# Nanobody variants against an XRE family transcriptional regulator

A helical phenylalanine marks the site on this target, an XRE family transcriptional regulator from Burkholderiales. In the starting model, side chains from the nanobody's framework and CDR loops gather around its ring. Every statement about binding here comes from a prediction, and the structures are likewise computed rather than measured.

Target sequence: MREKRRATTLTRARAFGQRASDVRVDWFRLLDQLKDEGYSLYDVSFFTEIPKSTLIGYKNGSQPPYHQGLCLVQFWAEATGNGIADVPTVNQFSFMA

Starting nanobody: QVQLVESGGGLVQAGGSLRLSCAASGYISSFPILGWFRQAPGKEREGVAAMFNRNGRLLYADSVKGRFTISRDKGKNTVYLQMDSLKPEDTATYYCAAITRSSGGGAIRHWGQGTQVTVSS

Folding the sequences together gives this model.
Amino acid sequence: MREKRRATTLTRARAFGQRASDVRVDWFRLLDQLKDEGYSLYDVSFFTEIPKSTLIGYKNGSQPPYHQGLCLVQFWAEATGNGIADVPTVNQFSFMA
Amino acid sequence: QVQLVESGGGLVQAGGSLRLSCAASGYISSFPILGWFRQAPGKEREGVAAMFNRNGRLLYADSVKGRFTISRDKGKNTVYLQMDSLKPEDTATYYCAAITRSSGGGAIRHWGQGTQVTVSS
């Protein structure tokens, strides 16, 4: 049951008064999780209608516009069986290893 | 356990039509996504058409829009791909796919053995 204790990372950040702008979707990890589930970037491109070249950009740090980000998160949740609250996140100021 | 068997492939002249069928041994209505994929020799597998069961949304590859139609039989475990105005570029092995969830949070994908479609010029 992998969704237990980390299912609320983004929700927990908002509950503790952290700004939403300080926590962002980790698009690399999201796309990497889809790859681990057997979805190539071709597959993701097909299901989200986002060009493959654009998805490569998101994997490399480009930020999707809201609509495409929503499509990616919705597909990710459907394809992996995770809830939206389980979406991988990164704090944009927390880049220390 | 779900098994998928494709049928309806064959040799057809350009401009012709074929209807592919995918019979499932399990309940396909429980799958979030049903779809058709294809792979030509030496090329990557590509999505052709998909159906999202929750909202009924249909997706098509740009190369087949207006020519191909995905559907399913109400009350049967069968998914169809109607292929009209076929082109030699549509020549490929076509696979039916059903995407499911598991209690472990991962999706389980089921693939058929494939059916060959060959479009002659």

Numbering runs sequentially along each chain and follows no antibody scheme. The phenylalanine is target F47, part of an aromatic surface with Y39, F46 and F75 that is bordered by the acidic E37, D43, E49 and E78. All edits are to the binder. Each variant is built from and compared with the reference, the best design so far, which is initially the starting nanobody.

## 1. G105S and A107R

With G105S and A107R in CDR3, predicted binding is essentially unchanged. Binder A107 packs against target A79 and makes backbone hydrogen bonds to E37 and A79, whereas arginine only grazes E37. S105 gives up glycine's faint contact with target T80, G81 and N82, and binder F52 leaves target F47. These contacts appear dispensable here, but neither edit is kept.

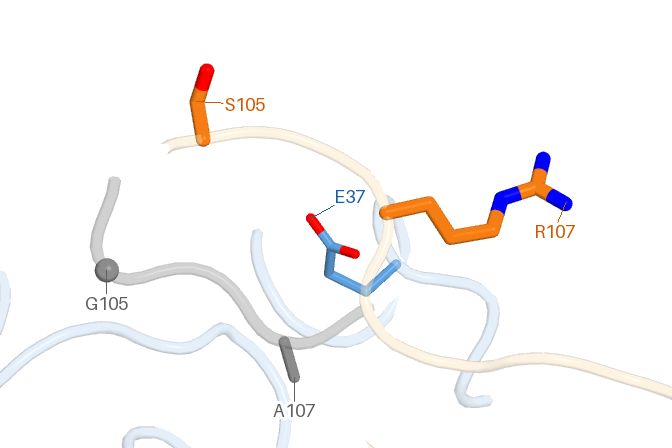
A107R and G105S near target E37, with the old binder laid onto the new pose, old side chains in gray, new ones in orange and target residues in blue. Dashes in these pictures mark polar contacts in a single prediction; only those that persist from model to model count as bonds in the text.

## 2. A50F and R54K

The CDR2 pair A50F and R54K is predicted to destabilize the complex. In the reference, binder A50 rests against target F46 and F47, and binder R54 forms a salt bridge with target E78. The variant cannot be placed reliably. A phenyl ring may crowd a space suited to a methyl group, though the two edits are not tested separately. Both are dropped.

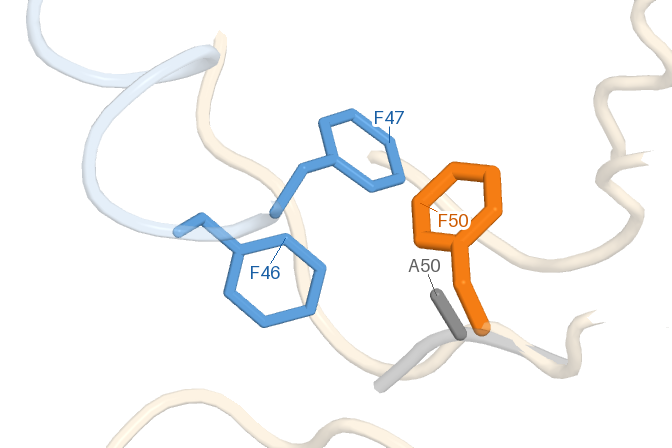
A50F beside target F46 and F47.

## 3. R54Q

R54Q is predicted to be harmless, with no gain. Glutamine loses the salt bridge to target E78 and finds no lasting partner, while binder F52 loses its packing against target F47. The charge pair seems to contribute little, as is common when water competes for both partners. The reference keeps R54.

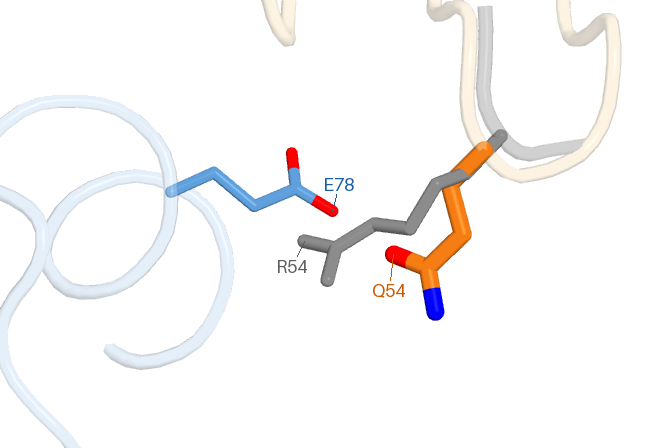
R54Q with target E78.

## 4. G106Y and R109E

The predicted effect of G106Y with R109E is negative, and neither CDR3 edit is retained. Binder G106 originally shares a backbone hydrogen bond with target T80. Binder R109 lies against target Y39, bonds to the G38 backbone and pairs with D43. No dependable pose emerges for the variant. Glutamate could be repelled by the acidic surface, or tyrosine could strain a turn that glycine allows.

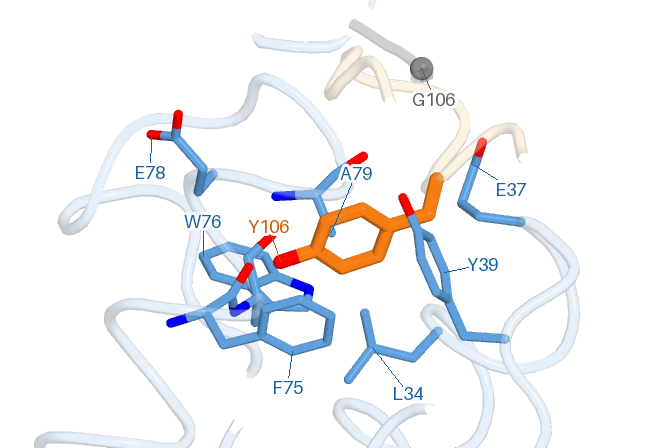
G106Y, with the variant laid onto the earlier design's pose, among target L34, E37, Y39, F75, W76, E78 and A79.

## 5. G104Q

G104Q leaves predicted binding about the same. Neither glycine nor glutamine at this CDR3 position holds a consistent contact with the target, which may explain the tolerance. Binder A107 gains a backbone hydrogen bond with target T80 without evident benefit, and the reference stands.

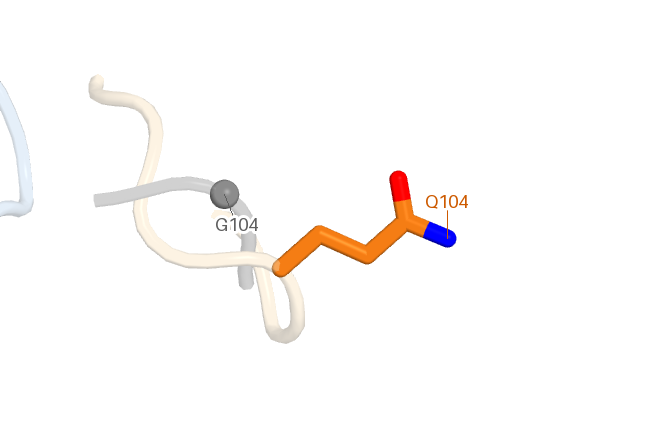
G104Q, with the old binder laid onto the new pose and no target residue close enough to draw.

## 6. R54F and S103A

Together, R54F and S103A are predicted to diminish binding. Phenylalanine cannot reproduce arginine's salt bridge to target E78, and binder S103 in CDR3 has no stable contact to lose. The variant's placement is uncertain. Since R54Q tolerates losing the bridge, the cause may instead be an aromatic ring beside a carboxylate or a change within CDR3. The pair is discarded.

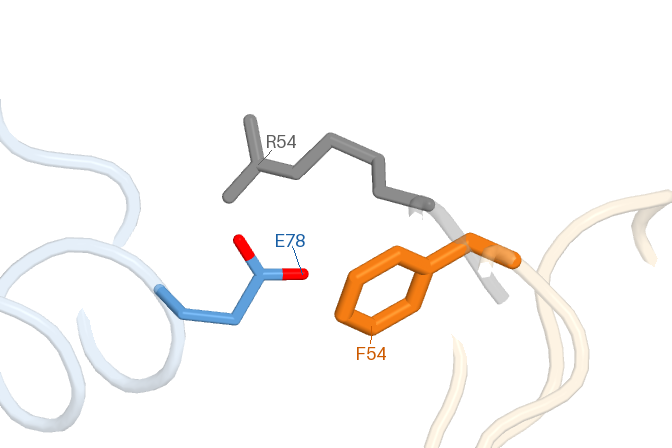
R54F near target E78.

## 7. I108T

Predicted binding is reduced by I108T. Binder I108, in CDR3, makes no persistent target contact, yet the threonine variant has no well-defined pose. The contacts do not explain this result, and the reference is unchanged.

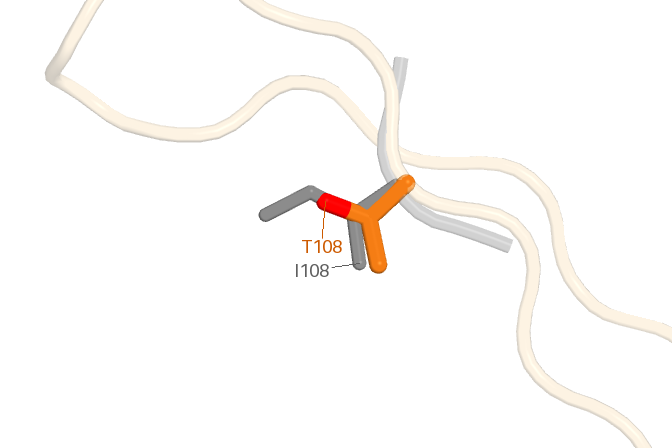
I108T, with the variant laid onto the earlier design's pose and no target residue within drawing distance.

## 8. A50Y and G106R

A50Y combined with G106R is predicted to be harmful. Both put large side chains where small residues meet the target: binder A50 against target F46 and F47, and binder G106 along the target T80 backbone. The new complex is too uncertain to read. Crowding would fit variants 2 and 4 as well, although neither position is edited alone. Both edits are left behind.

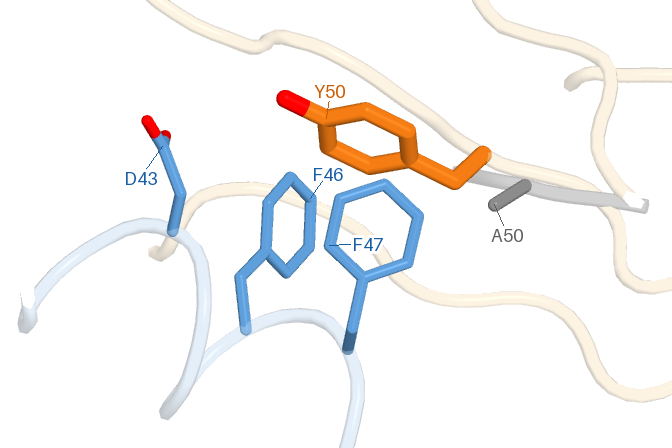
A50Y with target D43, F46 and F47.

## 9. R54N

For R54N, the predicted effect is neutral. Asparagine replaces the salt bridge to target E78 with a hydrogen bond, and binder F52 gains packing against the same glutamate. As with glutamine, a neutral amide seems to serve about as well as a positive charge. R54 stays.

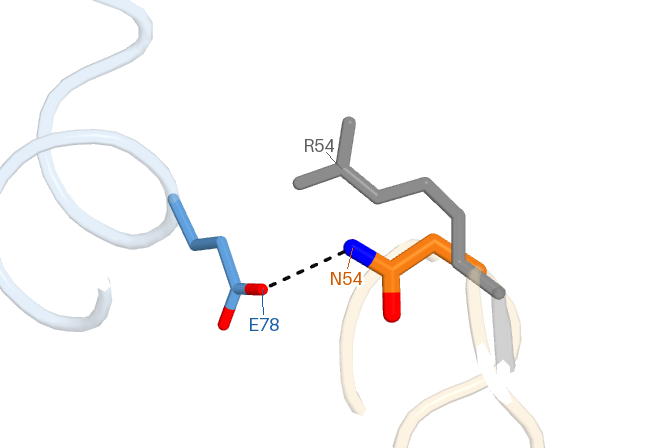
R54N beside target E78.

## 10. R57D

R57D is predicted to destabilize the complex. Binder R57 in CDR2 forms a salt bridge with target E49, and the aspartate variant yields no trustworthy pose. The likely reason is that attraction becomes repulsion, though a charge reversal cannot show whether a neutral residue would do. The reference keeps its arginine.

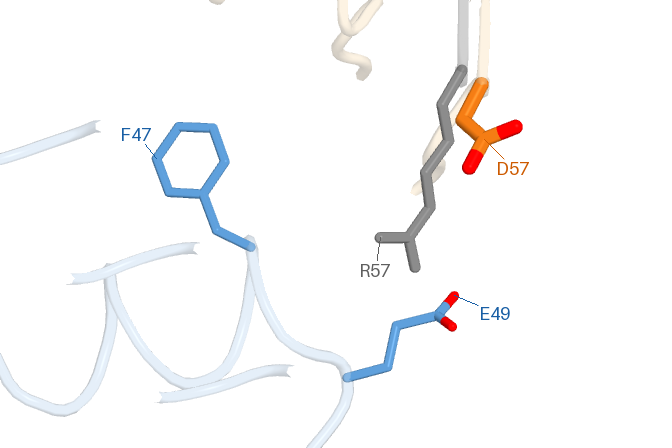
R57D with target F47 and E49.

## 11. R101Y

R101Y has a negative predicted effect and is not adopted. Binder R101 in CDR3 only brushes target G81, and the variant has no reliable placement. So slight a contact does not account for the loss. Arginine might support the loop's shape or complement the target's negative charge.

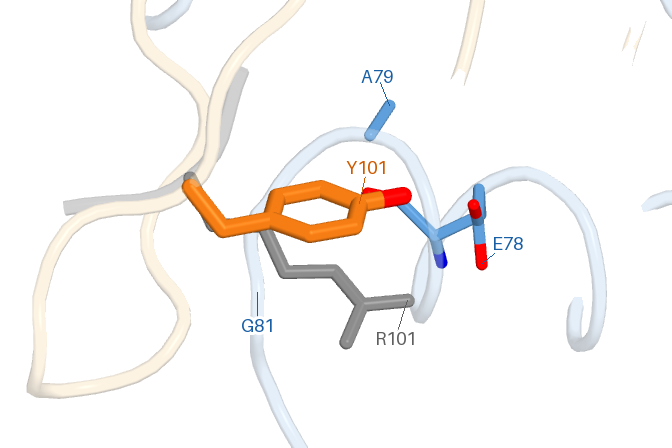
R101Y, with the variant laid onto the earlier design's pose, near target E78, A79 and G81.

## 12. P32V

Predicted binding is improved by P32V. Proline at this CDR1 position hardly reaches target E78, while valine packs against it. The branched side chain may fit the glutamate's aliphatic stem better, or removing proline may relax the loop. Elsewhere, binder R109 loses its salt bridge to target D43 and gains a hydrogen bond to the target E37 backbone. This variant becomes the reference.

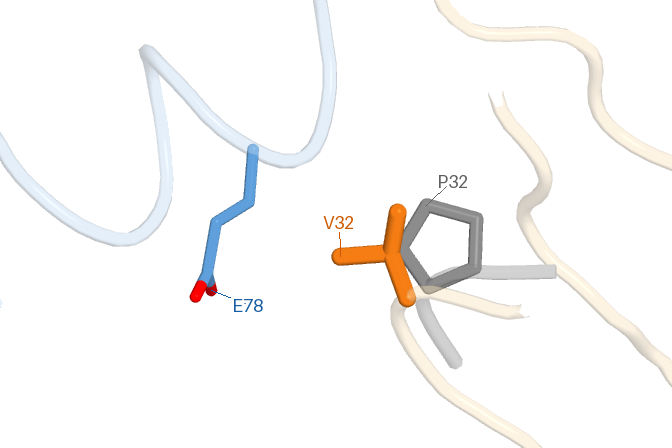
P32V beside target E78.

## 13. A107N and R109I

A107N and R109I together are predicted to boost binding greatly. In the current reference, binder A107 simply packs against target T80. Asparagine hydrogen-bonds to the target E78 backbone, pairs its own backbone with that of T80, and lies against T80 and G81. Its short amide appears well suited to the backbone groups available where a helix ends.

At binder position 109, isoleucine gives up arginine's contacts with target E37 but keeps the packing on Y39, offering that ring a nonpolar partner. Binder framework residue F37 also gains contact with target F46. The gain belongs to the pair, and both edits enter the reference.

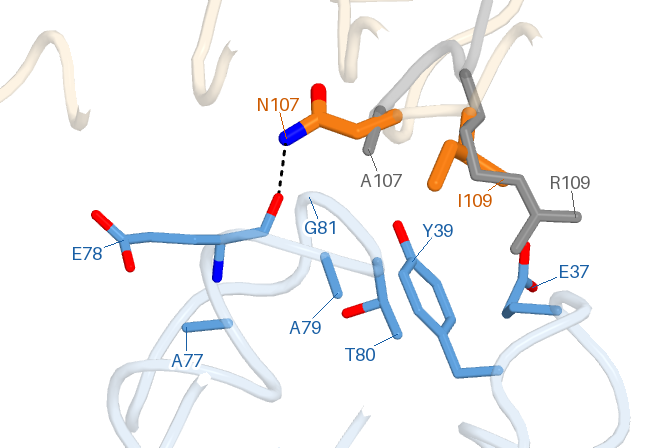
A107N and R109I among target E37, Y39, A77, E78, A79, T80 and G81.

## 14. N107A

The reversion N107A is predicted to be very harmful. Alanine removes the amide that sits along target E78, T80 and G81, and the model no longer settles on a pose. This isolates N107 as important in the present background and shows that R109I does not deliver the previous gain alone. N107 is retained.

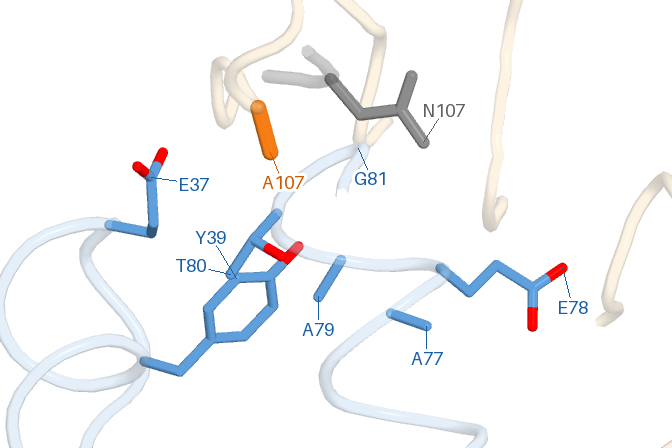
N107A with target E37, Y39, A77, E78, A79, T80 and G81.

## 15. I109M

With I109M, predicted binding is sharply reduced. Both side chains pack against target Y39, so the contacts alone give no explanation. Isoleucine's compact, branched shape may fit the ring or steady CDR3 better than flexible methionine. The reference keeps I109.

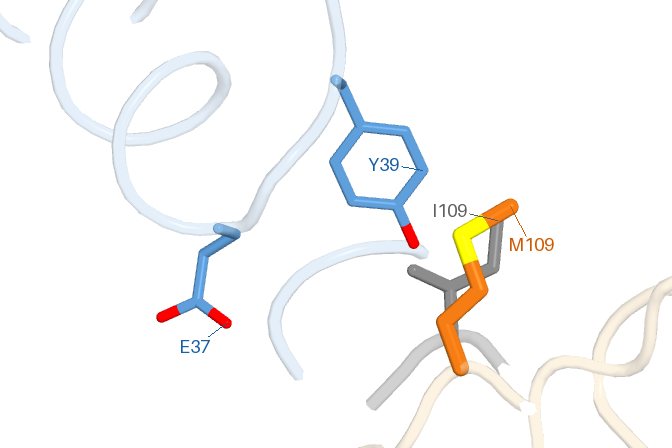
I109M near target E37 and Y39.

## 16. I108H

I108H is predicted to stabilize the complex. Isoleucine has no lasting target contact, and histidine only skims target E37 and A79, too lightly to explain the gain. Taken with I108T in an earlier background, this suggests that the position acts indirectly, perhaps by shaping the loop between binder residues 107 and 109. H108 joins the reference.

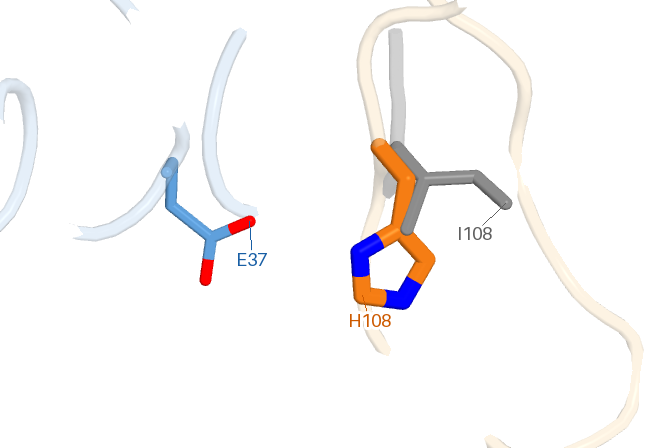
I108H near target E37.

## 17. A50M and R54G

The predicted effect of A50M with R54G is strongly negative. The edits alter the close fit against target F46 and F47 and remove the salt bridge to target E78, leaving no credible pose. Every variant that enlarges binder A50 fares worse, which points to limited room. Each carries a second edit, however, and glycine here could loosen CDR2. Neither edit is kept.

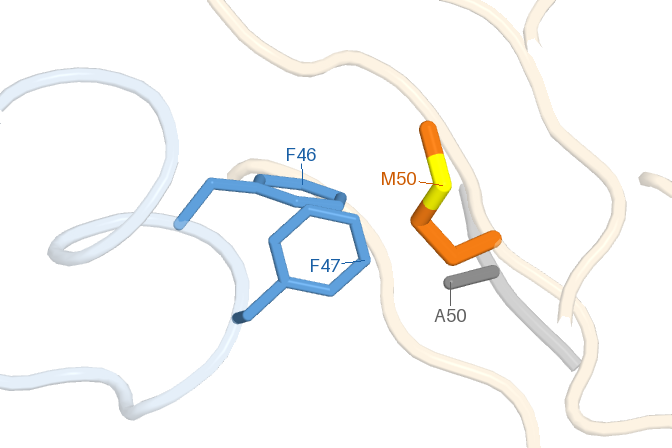
A50M beside target F46 and F47.

## 18. N107G

N107G is predicted to diminish binding severely. Glycine preserves the backbone hydrogen bond with target T80 but loses the bond to the E78 backbone and the packing against T80 and G81. Binder I99 gains contact with target F47, which does not compensate. Together with N107A, this suggests that the asparagine side chain itself matters, and it stays.

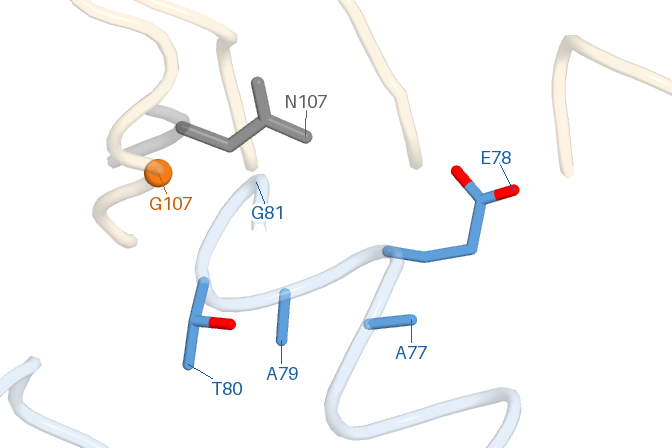
N107G with target A77, E78, A79, T80 and G81.

## The final design

Variant 16 is the best overall, carrying P32V, A107N, I108H and R109I. Its predicted binding is greatly improved over the start, and its interface is modelled with confidence.

Final nanobody: QVQLVESGGGLVQAGGSLRLSCAASGYISSFVILGWFRQAPGKEREGVAAMFNRNGRLLYADSVKGRFTISRDKGKNTVYLQMDSLKPEDTATYYCAAITRSSGGGNHIHWGQGTQVTVSS

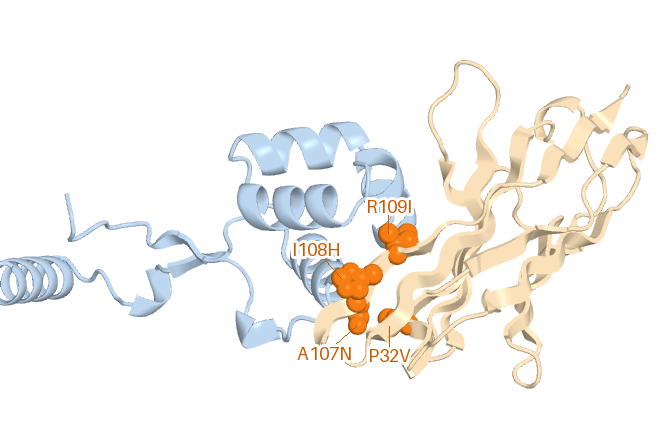
The whole final complex, with the target in pale blue, the binder in pale orange and side chains that differ from the start as orange spheres.

## What this target wants from a binder

The predictions favor a close nonpolar cover over the target's aromatic surface. Binder F37, A50 and L59 meet target F46 and F47, binder I33 meets target F47 and F75, and binder I99 and I109 meet target Y39. Of these, only positions 50 and 109 are probed by edits. Position 50 appears best left small, and 109 prefers branched isoleucine to methionine.

The clearest preference is for asparagine at binder position 107, tested alongside I109, where it hydrogen-bonds and packs at the helix end spanning target E78 to G81. Valine at binder position 32 adds packing against target E78, and histidine at 108 is favored for reasons the contacts leave open.

Along the acidic border, the favored design pairs binder R45 with target D43 and binder R57 with target E49, while position 54 accepts a neutral amide in the starting background. The predictions argue against aspartate at binder position 57, tyrosine at 101, alanine or glycine in place of N107, and threonine at 108. On the weaker evidence of paired edits, they also disfavor bulk at 50 or 106 and a negative charge at 109.